The target is a thioredoxin-like fold domain from a protein of the bacterial order Rhodobacterales.

Target sequence: MEFLQKGQGDTLVEWFLEPTCPFSSKAFGKLDSLLDRSDGALTVRLWLHSQPWHLNSPLVTRCIIAAWAEHGAEAAWDTLGAVFAHRESYAFTDHAGGPNRAATPNDIIERIESHSRLSLAVAFDWPELADTVKAHTKYARQNGIHSSPSVLVNGFLREDIESGDSVDDWLTRIV

The starting design was an 81-residue minibinder with three helices and a short strand: RRRRRFSRDRDAFLAELRELLRSMSESQLALLLDQLEWFEEFDDDGDGDFYFYFDDGGVVPISAGEFKEVVASVLAEKRRR

Modelled complex:
């Protein structure tokens, strides 16, 4: 089962992020600092948890997986970062509103290509991408993940770790 | 910090959701429908309600099955035209 991962520490921290979610964006923005400040104690793993109440979520998630399939894991990590940095170019307001309602898949792909500086359109159509989307979704649901961002520390769901917390607070609670 | 409010009128919200889905592209609706089918396949305890949260603090719950039915209905309408 494929996943995105950084670090080689003994404590496994698994983040479930939805690419159009503002709170997932906030958590993602702190992950490199979390790793750097952990003094080698942590392994951070990312799972893409597409959620239907963010109506463009399936489309944006598939774009990130296309970058992963065509350009590799580092490109996927960078593409996710670019997507979060330009989140309002893809997301709906109030879950169902805003200017992105009528965007075609090509419109969204082109925006992500522009923001990530990667070509994604060919890989987006690869049928095997569905296997990765399903595997990530299944893993999240099997672990009782119903919202994003969510985090497991060594396999245990941690509701005391929130996107608004400081990195110091995260380290205190994890270690 | 936002306090949770009472749920909005559910029937009015579902009518608004249908209209918003009608404004979405056929391709986006197809991808969304496919994902909702996966959610139904993986959700074996039935507590997988989705929640629409609004900036004013309103909340509307919708089941995966109900959401799927609305999306499928709108997609079928668009494909018949």
């Amino acid at each position: 089962m494929e996943f995105l991962q950084k670090g080689q520490g003994d404590t496994l921290v698994e983040w479930f992020l939805e690419p159009t979610c503002p709170f997932s964006s906030k958590a993602f923005g702190k992950l490199d600092s979390l790793l750097d400040r952990s003094d080698g104690a942590l392994t951070v793993r990312l799972w893409l948890h597409s959620q239907p109440w963010h109506l463009n979520s399936p489309l944006v998630t598939r774009c990130i997986i296309a970058a992963w399939a065509e350009h590799g894991a580092e490109a996927a990590w960078d593409t996710l970062g670019a997507v979060f940095a330009h989140r309002e170019s893809y997301a709906f307001t109030d879950h169902a509103g805003g200017p992105n309602r009528a965007a075609t898949p090509n419109d969204i792909i082109e925006r992500i290509e522009s923001h990530s500086r990667l070509s994604l359109a060919v890989a987006f159509d690869w049928p095997e991408l569905a296997d990765t989307v399903k595997a990530h979704t299944k893993y999240a649901r099997q672990n009782g993940i119903h919202s994003s961002p969510s985090v497991l520390v060594n396999g245990f769901l941690r509701e005391d770790i929130e996107s608004g917390d400081s990195v110091d607070d995260w380290l205190t609670r994890i270690v | 910090r936002r306090r949770r409010r009472f749920s909005r009128d559910r029937d009015a919200f579902l009518a608004e959701l249908r209209e918003l889905l009608r404004s979405m592209s056929e391709s986006q609706l197809a991808l969304l429908l496919d994902q909702l089918e996966w959610f139904e396949e993986f959700d074996d305890d039935g507590d997988g309600d989705f929640y629409f949260y609004f900036d004013d603090g309103g909340v509307v719950p919708i089941s995966a099955g109900e959401f799927k039915e609305v999306v499928a209905s709108v997609l079928a309408e668009k494909r018949r035209r």

The site centres on a target loop carrying P52, W53 and L55. On one side, a target helix presents K134, T137, K138 and R141, a mostly positive face. On the other lies a stretch including F92, D94, H95, A96 and R101.

Every structure and binding change described here was computed by a model assessing predicted interfaces, and none was measured. Each mutant was built on the running best and compared with it, and edited positions always belong to the binder.

## Position 50

The first edit, F50→E, replaced a loop phenylalanine that lay against target P52 and W53. Predicted binding was much stronger, and this mutant became the running best.

The glutamate still touched W53 and added a salt bridge to target R141, whose other partner switched from binder D43 to D44. Beside an arginine, a negative charge probably served better than an aromatic ring.

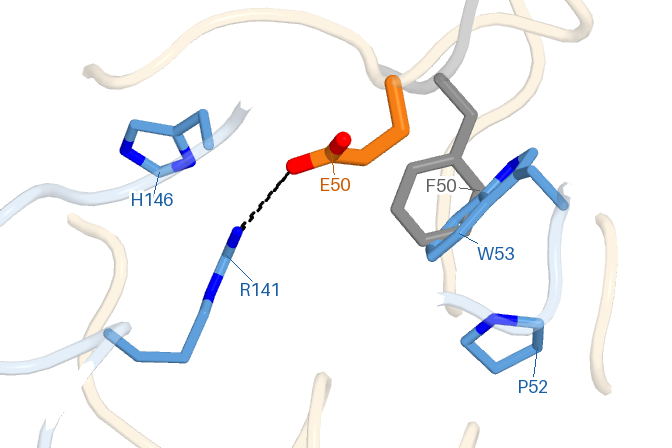
F50→E near target P52, W53, R141 and H146, with the old side chain in gray, the new one in orange and target residues in blue. Here and below, any dashes link polar atoms that lie close in one sampled model; some don't hold up in repeat predictions, and the text doesn't count them.

## Positions 31, 32, 41 and 67

This mutant combined L31→W, L32→W, E41→F and F67→I. Between them, the leucines touched target P52, L55, P58 and L59. E41 paired with target K134, and F67 rested on target P52, W53 and L55.

It ranked far lower, and the model could not place it with confidence. Two adjacent tryptophans may have been too bulky, though the other edits could be as responsible.

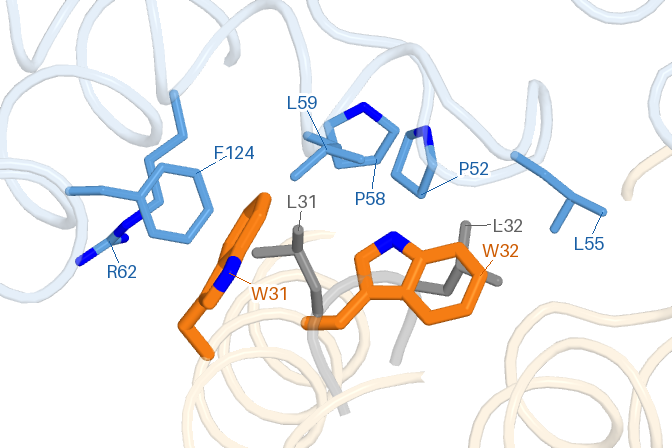
L31→W and L32→W near target P52, L55, P58 and L59.

## Position 55

D55→T changed a loop aspartate that had no consistent contact with the target. The mutant came out behind in the prediction.

Threonine formed hydrogen bonds with target D94, while binder D44 lost its salt bridge to target R141. These contacts do not clearly explain the drop, but they show that extra hydrogen bonds need not help.

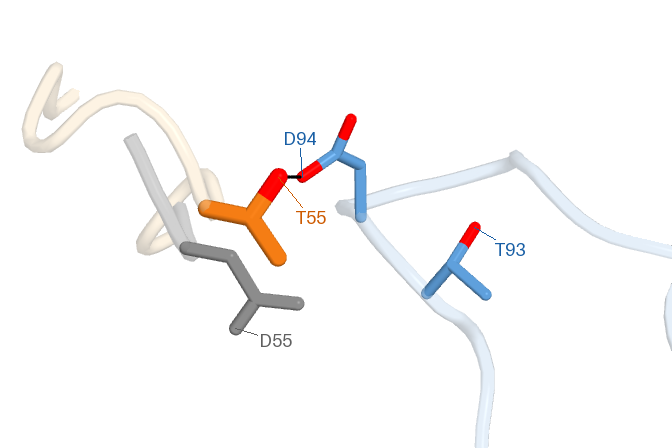
D55→T beside target T93 and D94.

## Positions 13, 36, 54 and 67

Next came F13→D, L36→F, F54→S and F67→Y. F13 and F54 both met target H95, with F54 also on D94, while L36 and F67 covered target P52 and W53. Predicted binding was much weaker.

The binder shifted on the target. Y67 hydrogen-bonded to H95, but D13 and S54 found no lasting partners, and positions 36 and 67 both left P52. Lost nonpolar cover is a plausible cause.

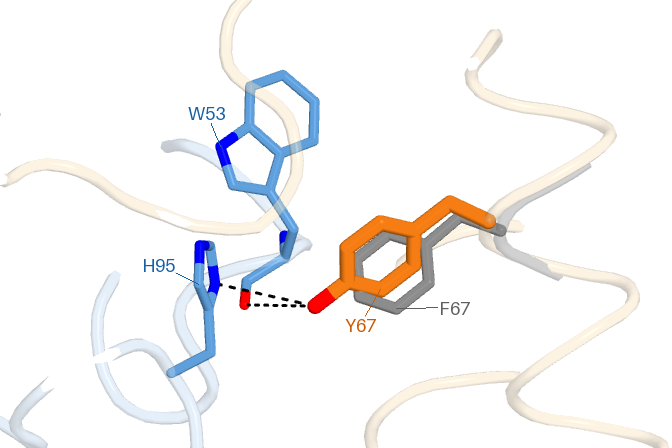
F67→Y near target W53 and H95, with the old binder laid onto the new pose.

## Positions 20, 24, 36 and 42

The edits were L20→Y, M24→L, L36→R and F42→L. L20 sat among target L55, F92, A96 and R101, and M24 touched target L55. L36 met target P52 and W53, and F42 lay along the target's positive helix.

The mutant fell far behind, with no reliable docked arrangement. Crowding at position 20 or a charge pressed against P52 might be responsible, but neither was tested alone.

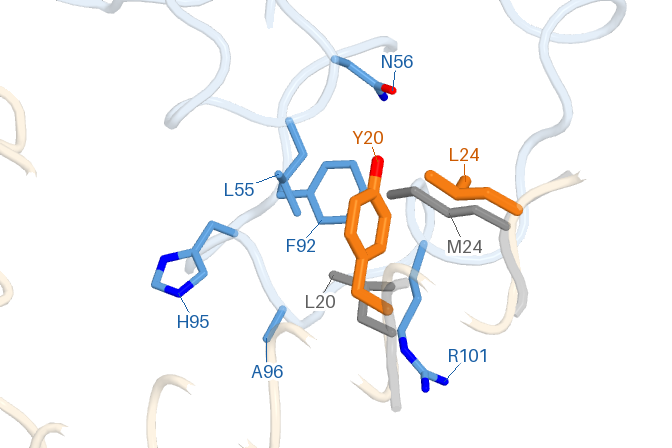
L20→Y and M24→L near target L55, F92, A96 and R101, with the mutant laid onto the earlier design's pose.

## Positions 42 and 50

F42→Q was paired with E50→M. F42 spanned target K134, T137, K138 and R141, and E50 touched target W53 while bridging to R141. The pair ranked much lower.

Q42 reached only R141, and M50 kept W53 without the salt bridge. Both losses probably mattered: a ring can lie across the hydrocarbon stems of lysine and arginine, while a carboxylate pairs with their charged tips.

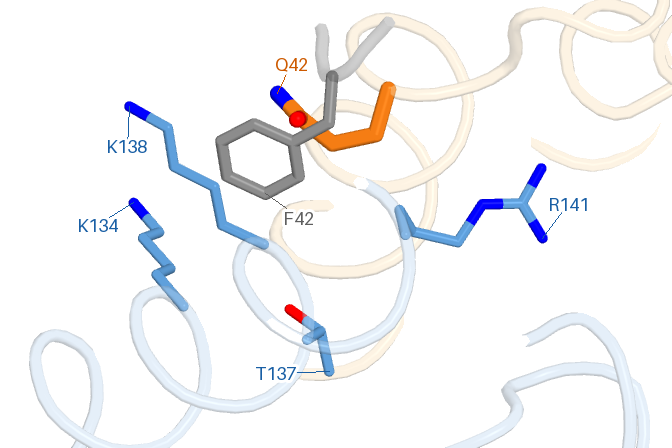
F42→Q facing target K134, T137, K138 and R141.

## Positions 20 and 24

L20→A shrank the residue lying among target L55, F92, A96 and R101, and M24→F put a ring where methionine had touched L55. Predicted binding was stronger, so both edits entered the running best.

A20 retained A96 and R101, while F24 covered L55 and F92. Binder F13 also reached A96, and binder L17 reached L55. The edits may have been complementary, with alanine making room for the ring.

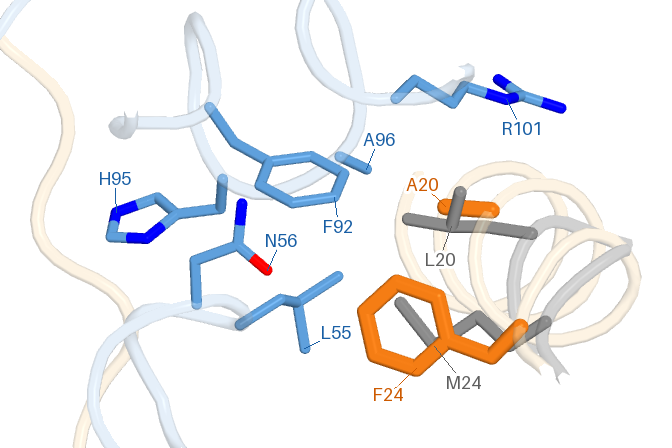
L20→A and M24→F beside target L55, F92, A96 and R101.

## Position 38

W38→Y replaced a tryptophan resting on target A130, V133 and K134. The ranking was essentially unchanged, and the running best kept its tryptophan.

Tyrosine gave up A130 and picked up target T137, and binder E50 lost a hydrogen bond to target H146. Either ring seemed able to cover this helix face.

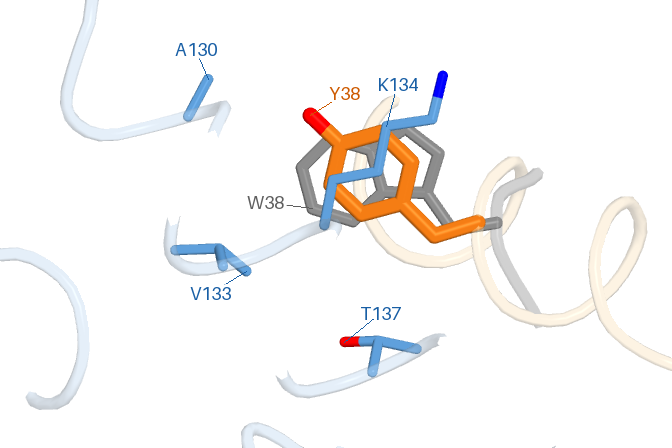
W38→Y against target A130, V133, K134 and T137.

## Positions 23, 38, 53 and 64

Here W38→Y was joined by S23→E, Y53→E and A64→L. W38 still lay on target A130, V133 and K134. S23 hydrogen-bonded to the backbone of target R101, Y53's backbone bonded to target H95, and A64 touched target W53. The mutant came out ahead, and all four edits were carried forward.

E23 formed a salt bridge with R101, L64 put a larger nonpolar group on W53, and E53 preserved the backbone bond. Y38 behaved as before and had been neutral alone, so the gain probably came from among the other edits.

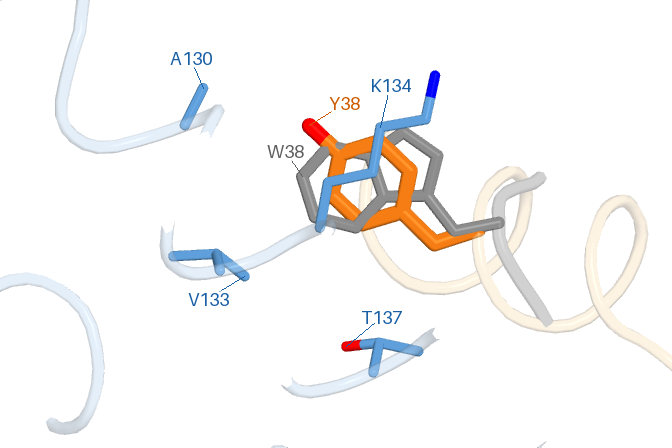
W38→Y alongside target A130, V133, K134 and T137.

## Positions 13, 16, 39 and 51

This mutant carried F13→N, E16→Q, F39→D and Y51→S. F13 touched target H95, E16 touched target A96, and Y51's backbone bonded to target W53. F39 nestled among target H49, Q51, P52, W53, T137 and R141. It ranked lower.

D39 gained a salt bridge to R141 but lost the ring's other contacts. N13 and Q16 disengaged, and S51 only grazed H95. The new charge pair apparently could not repay so much lost packing.

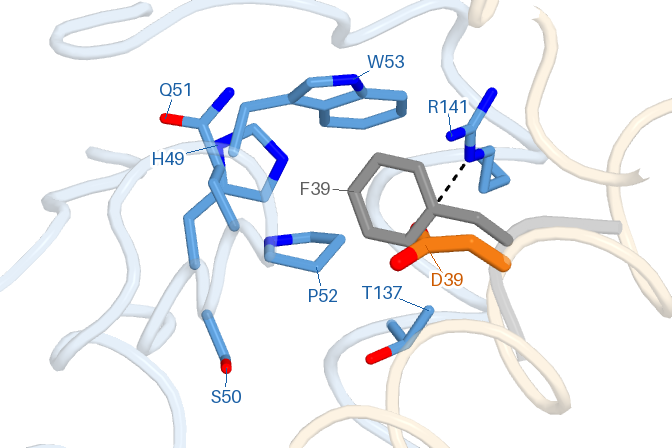
F39→D among target H49, Q51, P52, W53, T137 and R141.

## Positions 4 and 67

R4→D reversed a charge with no regular target partner, and F67→M replaced the ring on target P52 and W53. The prediction came out about level, and neither edit was kept.

D4 also stayed unengaged, and M67 held W53 but not P52. A flexible nonpolar side chain seemed an adequate substitute here.

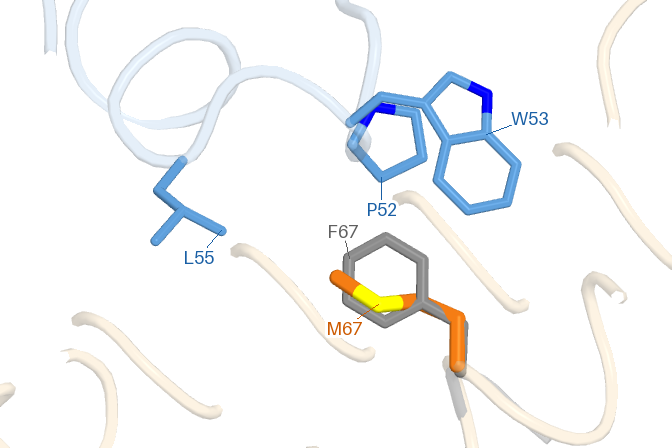
F67→M near target P52, W53 and L55.

## Positions 23, 24, 38 and 52

E23→M, F24→L, Y38→G and F52→M came together. E23 paired with target R101, and F24 covered target L55 and F92. Y38 lay on target V133, K134 and T137, and F52 met target W53 and H95. Predicted binding weakened sharply.

M23 touched R101 and target A102 without a salt bridge, L24 and G38 made only glancing contact, and M52 lost H95. Removing three rings likely thinned the interface, and glycine may also have loosened the helix.

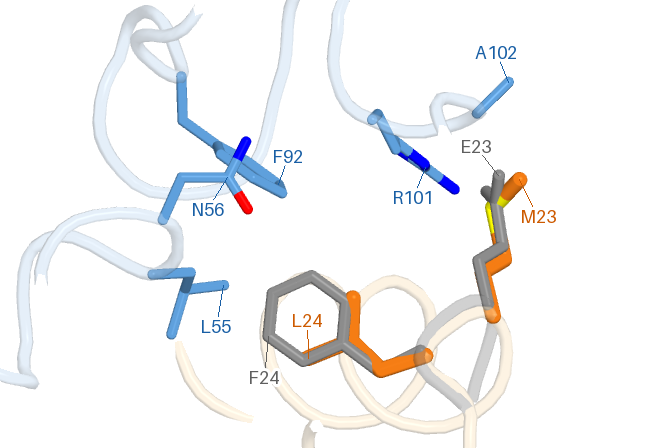
E23→M and F24→L near target L55, F92, R101 and A102.

## Position 28

Q28→V altered a glutamine that leaned on target P105, early in the binder's second helix. The mutant ranked lower.

Valine still touched P105, but the binder's first helix lost contacts with target L55, A96 and R101. Valine branches close to the backbone and suits helices poorly, so it may have disturbed how the helices sat.

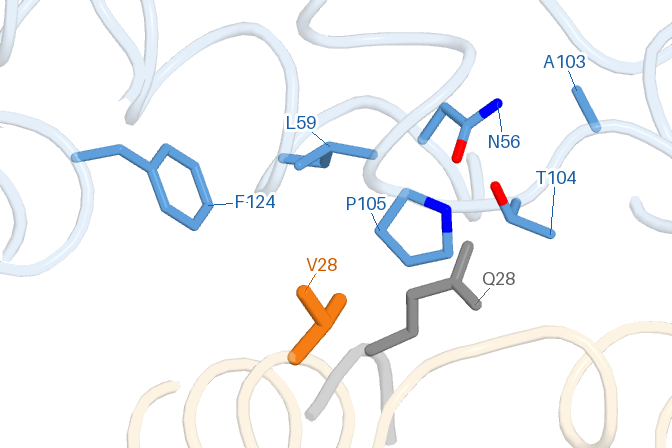
Q28→V near target N56, L59 and P105.

## Positions 20, 28, 51 and 64

The edits were A20→S, Q28→E, Y51→E and L64→D. A20 touched target A96 and R101, and Q28 touched target P105. Y51 met target W53 through its backbone, and L64 through packing. The result was far behind in the prediction.

S20 hydrogen-bonded to both its neighbours and E28 stayed on P105, but E51 lost its bond and binder E23 lost R101. D64 put a charge against the W53 ring, probably a poor match.

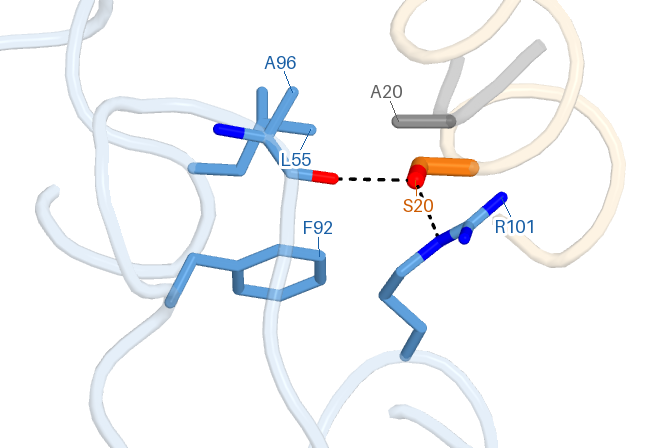
A20→S near target L55, F92, A96 and R101.

## Positions 3, 31, 38 and 54

This mutant combined R3→H, L31→M, Y38→F and F54→Y. R3 had no stable partner, and L31 touched target L59 and R62. Y38 lay on target V133, K134 and T137, and F54 on target D94 and H95. Predicted binding was much weaker.

M31 traded L59 for target P58, F38 lost V133, and Y54 lost H95. Binder Q35 gave up hydrogen bonds to target T137 and the S50 backbone, though it gained another to S50. These modest shifts do not readily explain so large a drop.

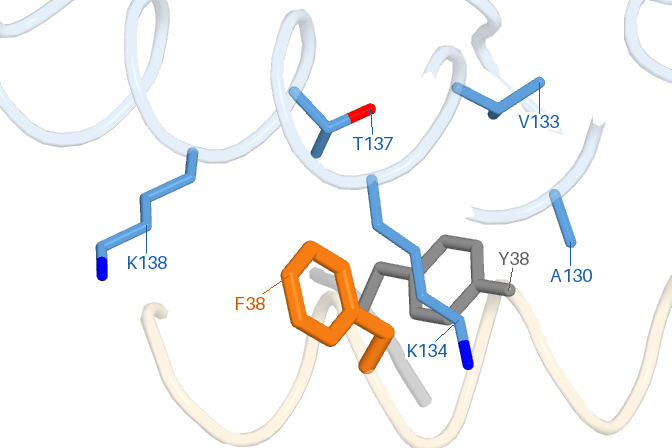
Y38→F facing target V133, K134 and T137.

## Position 28 again

Q28→H put a polar ring in place of the glutamine on target P105. The ranking held about steady, and glutamine stayed.

Histidine kept P105, touched target L59, and hydrogen-bonded to target N56 and the L55 backbone. Perhaps those bonds merely replaced ones to water, bringing no net gain.

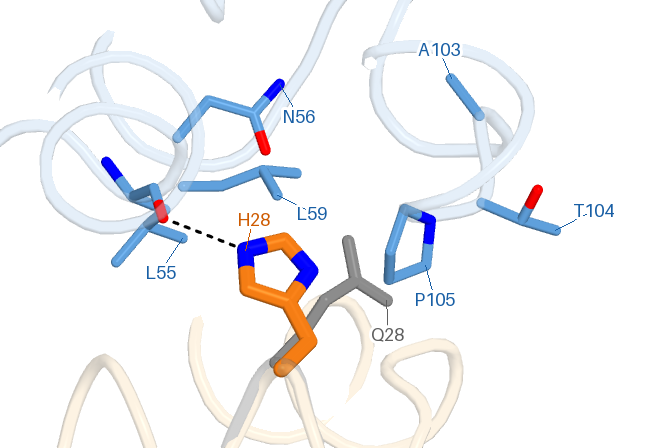
Q28→H near target L55, N56, L59 and P105.

## Positions 38, 42, 51 and 67

Y38→D, F42→Q, Y51→M and F67→Q each removed an aromatic ring. Y38 and F42 lay along the target helix from V133 to R141, Y51's backbone bonded to target W53, and F67 covered target P52 and W53. The mutant ranked far lower.

D38 formed a salt bridge with target K134 but lost its packing. Q42 left K134, M51 lost the backbone bond, and Q67 only brushed W53. Again, charge seemed a poor replacement for broad nonpolar contact.

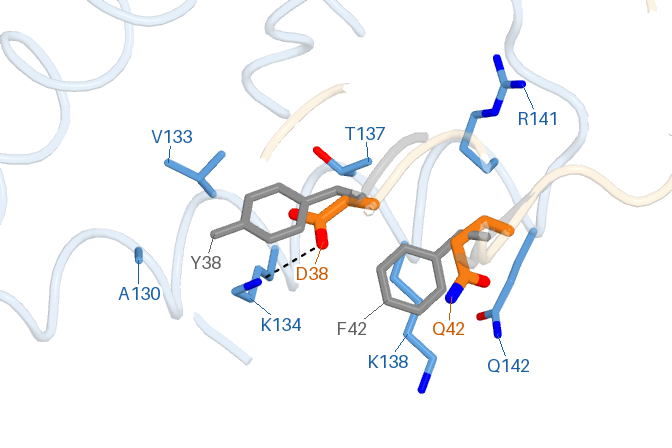
Y38→D and F42→Q facing target V133, K134, T137, K138 and R141.

## Positions 32, 43, 53 and 67

This mutant carried L32→R, D43→H, E53→Y and F67→L. L32 touched target P52, D43 paired with target R141, E53's backbone bonded to target H95, and F67 met target P52 and W53.

It came out far behind, and its placement was too uncertain to read contacts from. Arginine beside P52 and the removal of an R141 partner are plausible causes, neither tested alone.

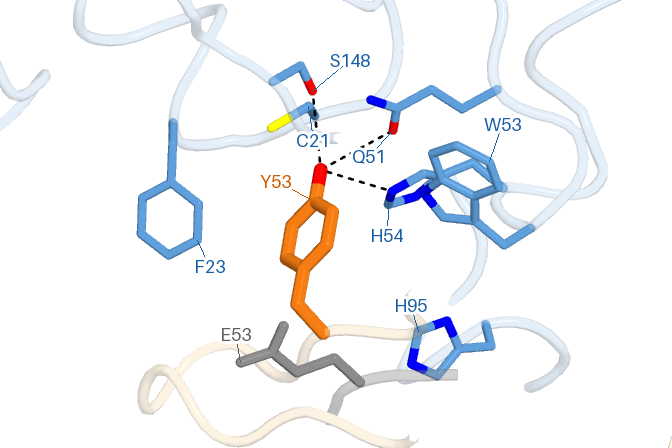
E53→Y near target Q51, W53, H54 and H95.

## What the predictions favor

The best design carried L20→A, S23→E, M24→F, W38→Y, F50→E, Y53→E and A64→L. It ranked far above the start, with a confidently predicted interface.

Final sequence: RRRRRFSRDRDAFLAELREALREFSESQLALLLDQLEYFEEFDDDGDGDEYFEFDDGGVVPISLGEFKEVVASVLAEKRRR

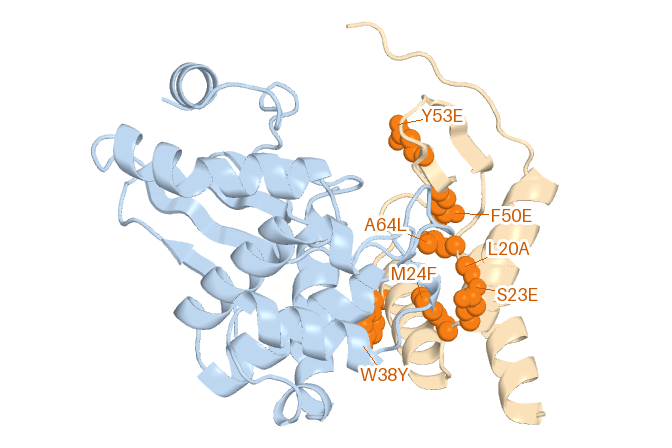
The final complex, with the target in pale blue, the binder in pale orange and side chains that differ from the start as orange spheres.

The predictions favor nonpolar cover over target P52 and W53, supplied by binder L32, L36, F39, F52, L64 and F67, with methionine apparently tolerated at 67. Over target L55 and F92, they favor a small residue at binder position 20 paired with a ring at 24. Binder Q35 hydrogen-bonds to target S50 and T137, and the backbone at binder positions 51 and 53 bonds to target W53 and H95.

The target's positive helix appears to want both rings and acids: tyrosine or tryptophan at binder position 38, phenylalanine at 39 and 42, and carboxylates nearby. F50→E was the only edit to improve the prediction on its own, although in the final model it was binder D43 that paired with target R141. Binder E41 and E23 likewise paired with target K134 and R101.

The predictions argue against trading well-packed rings for small or polar residues, putting charges against target P52 and W53, and using valine at binder position 28 or threonine at 55. Apart from those last two edits, the warnings rest on mutants with several changes, so they are less certain for any one position.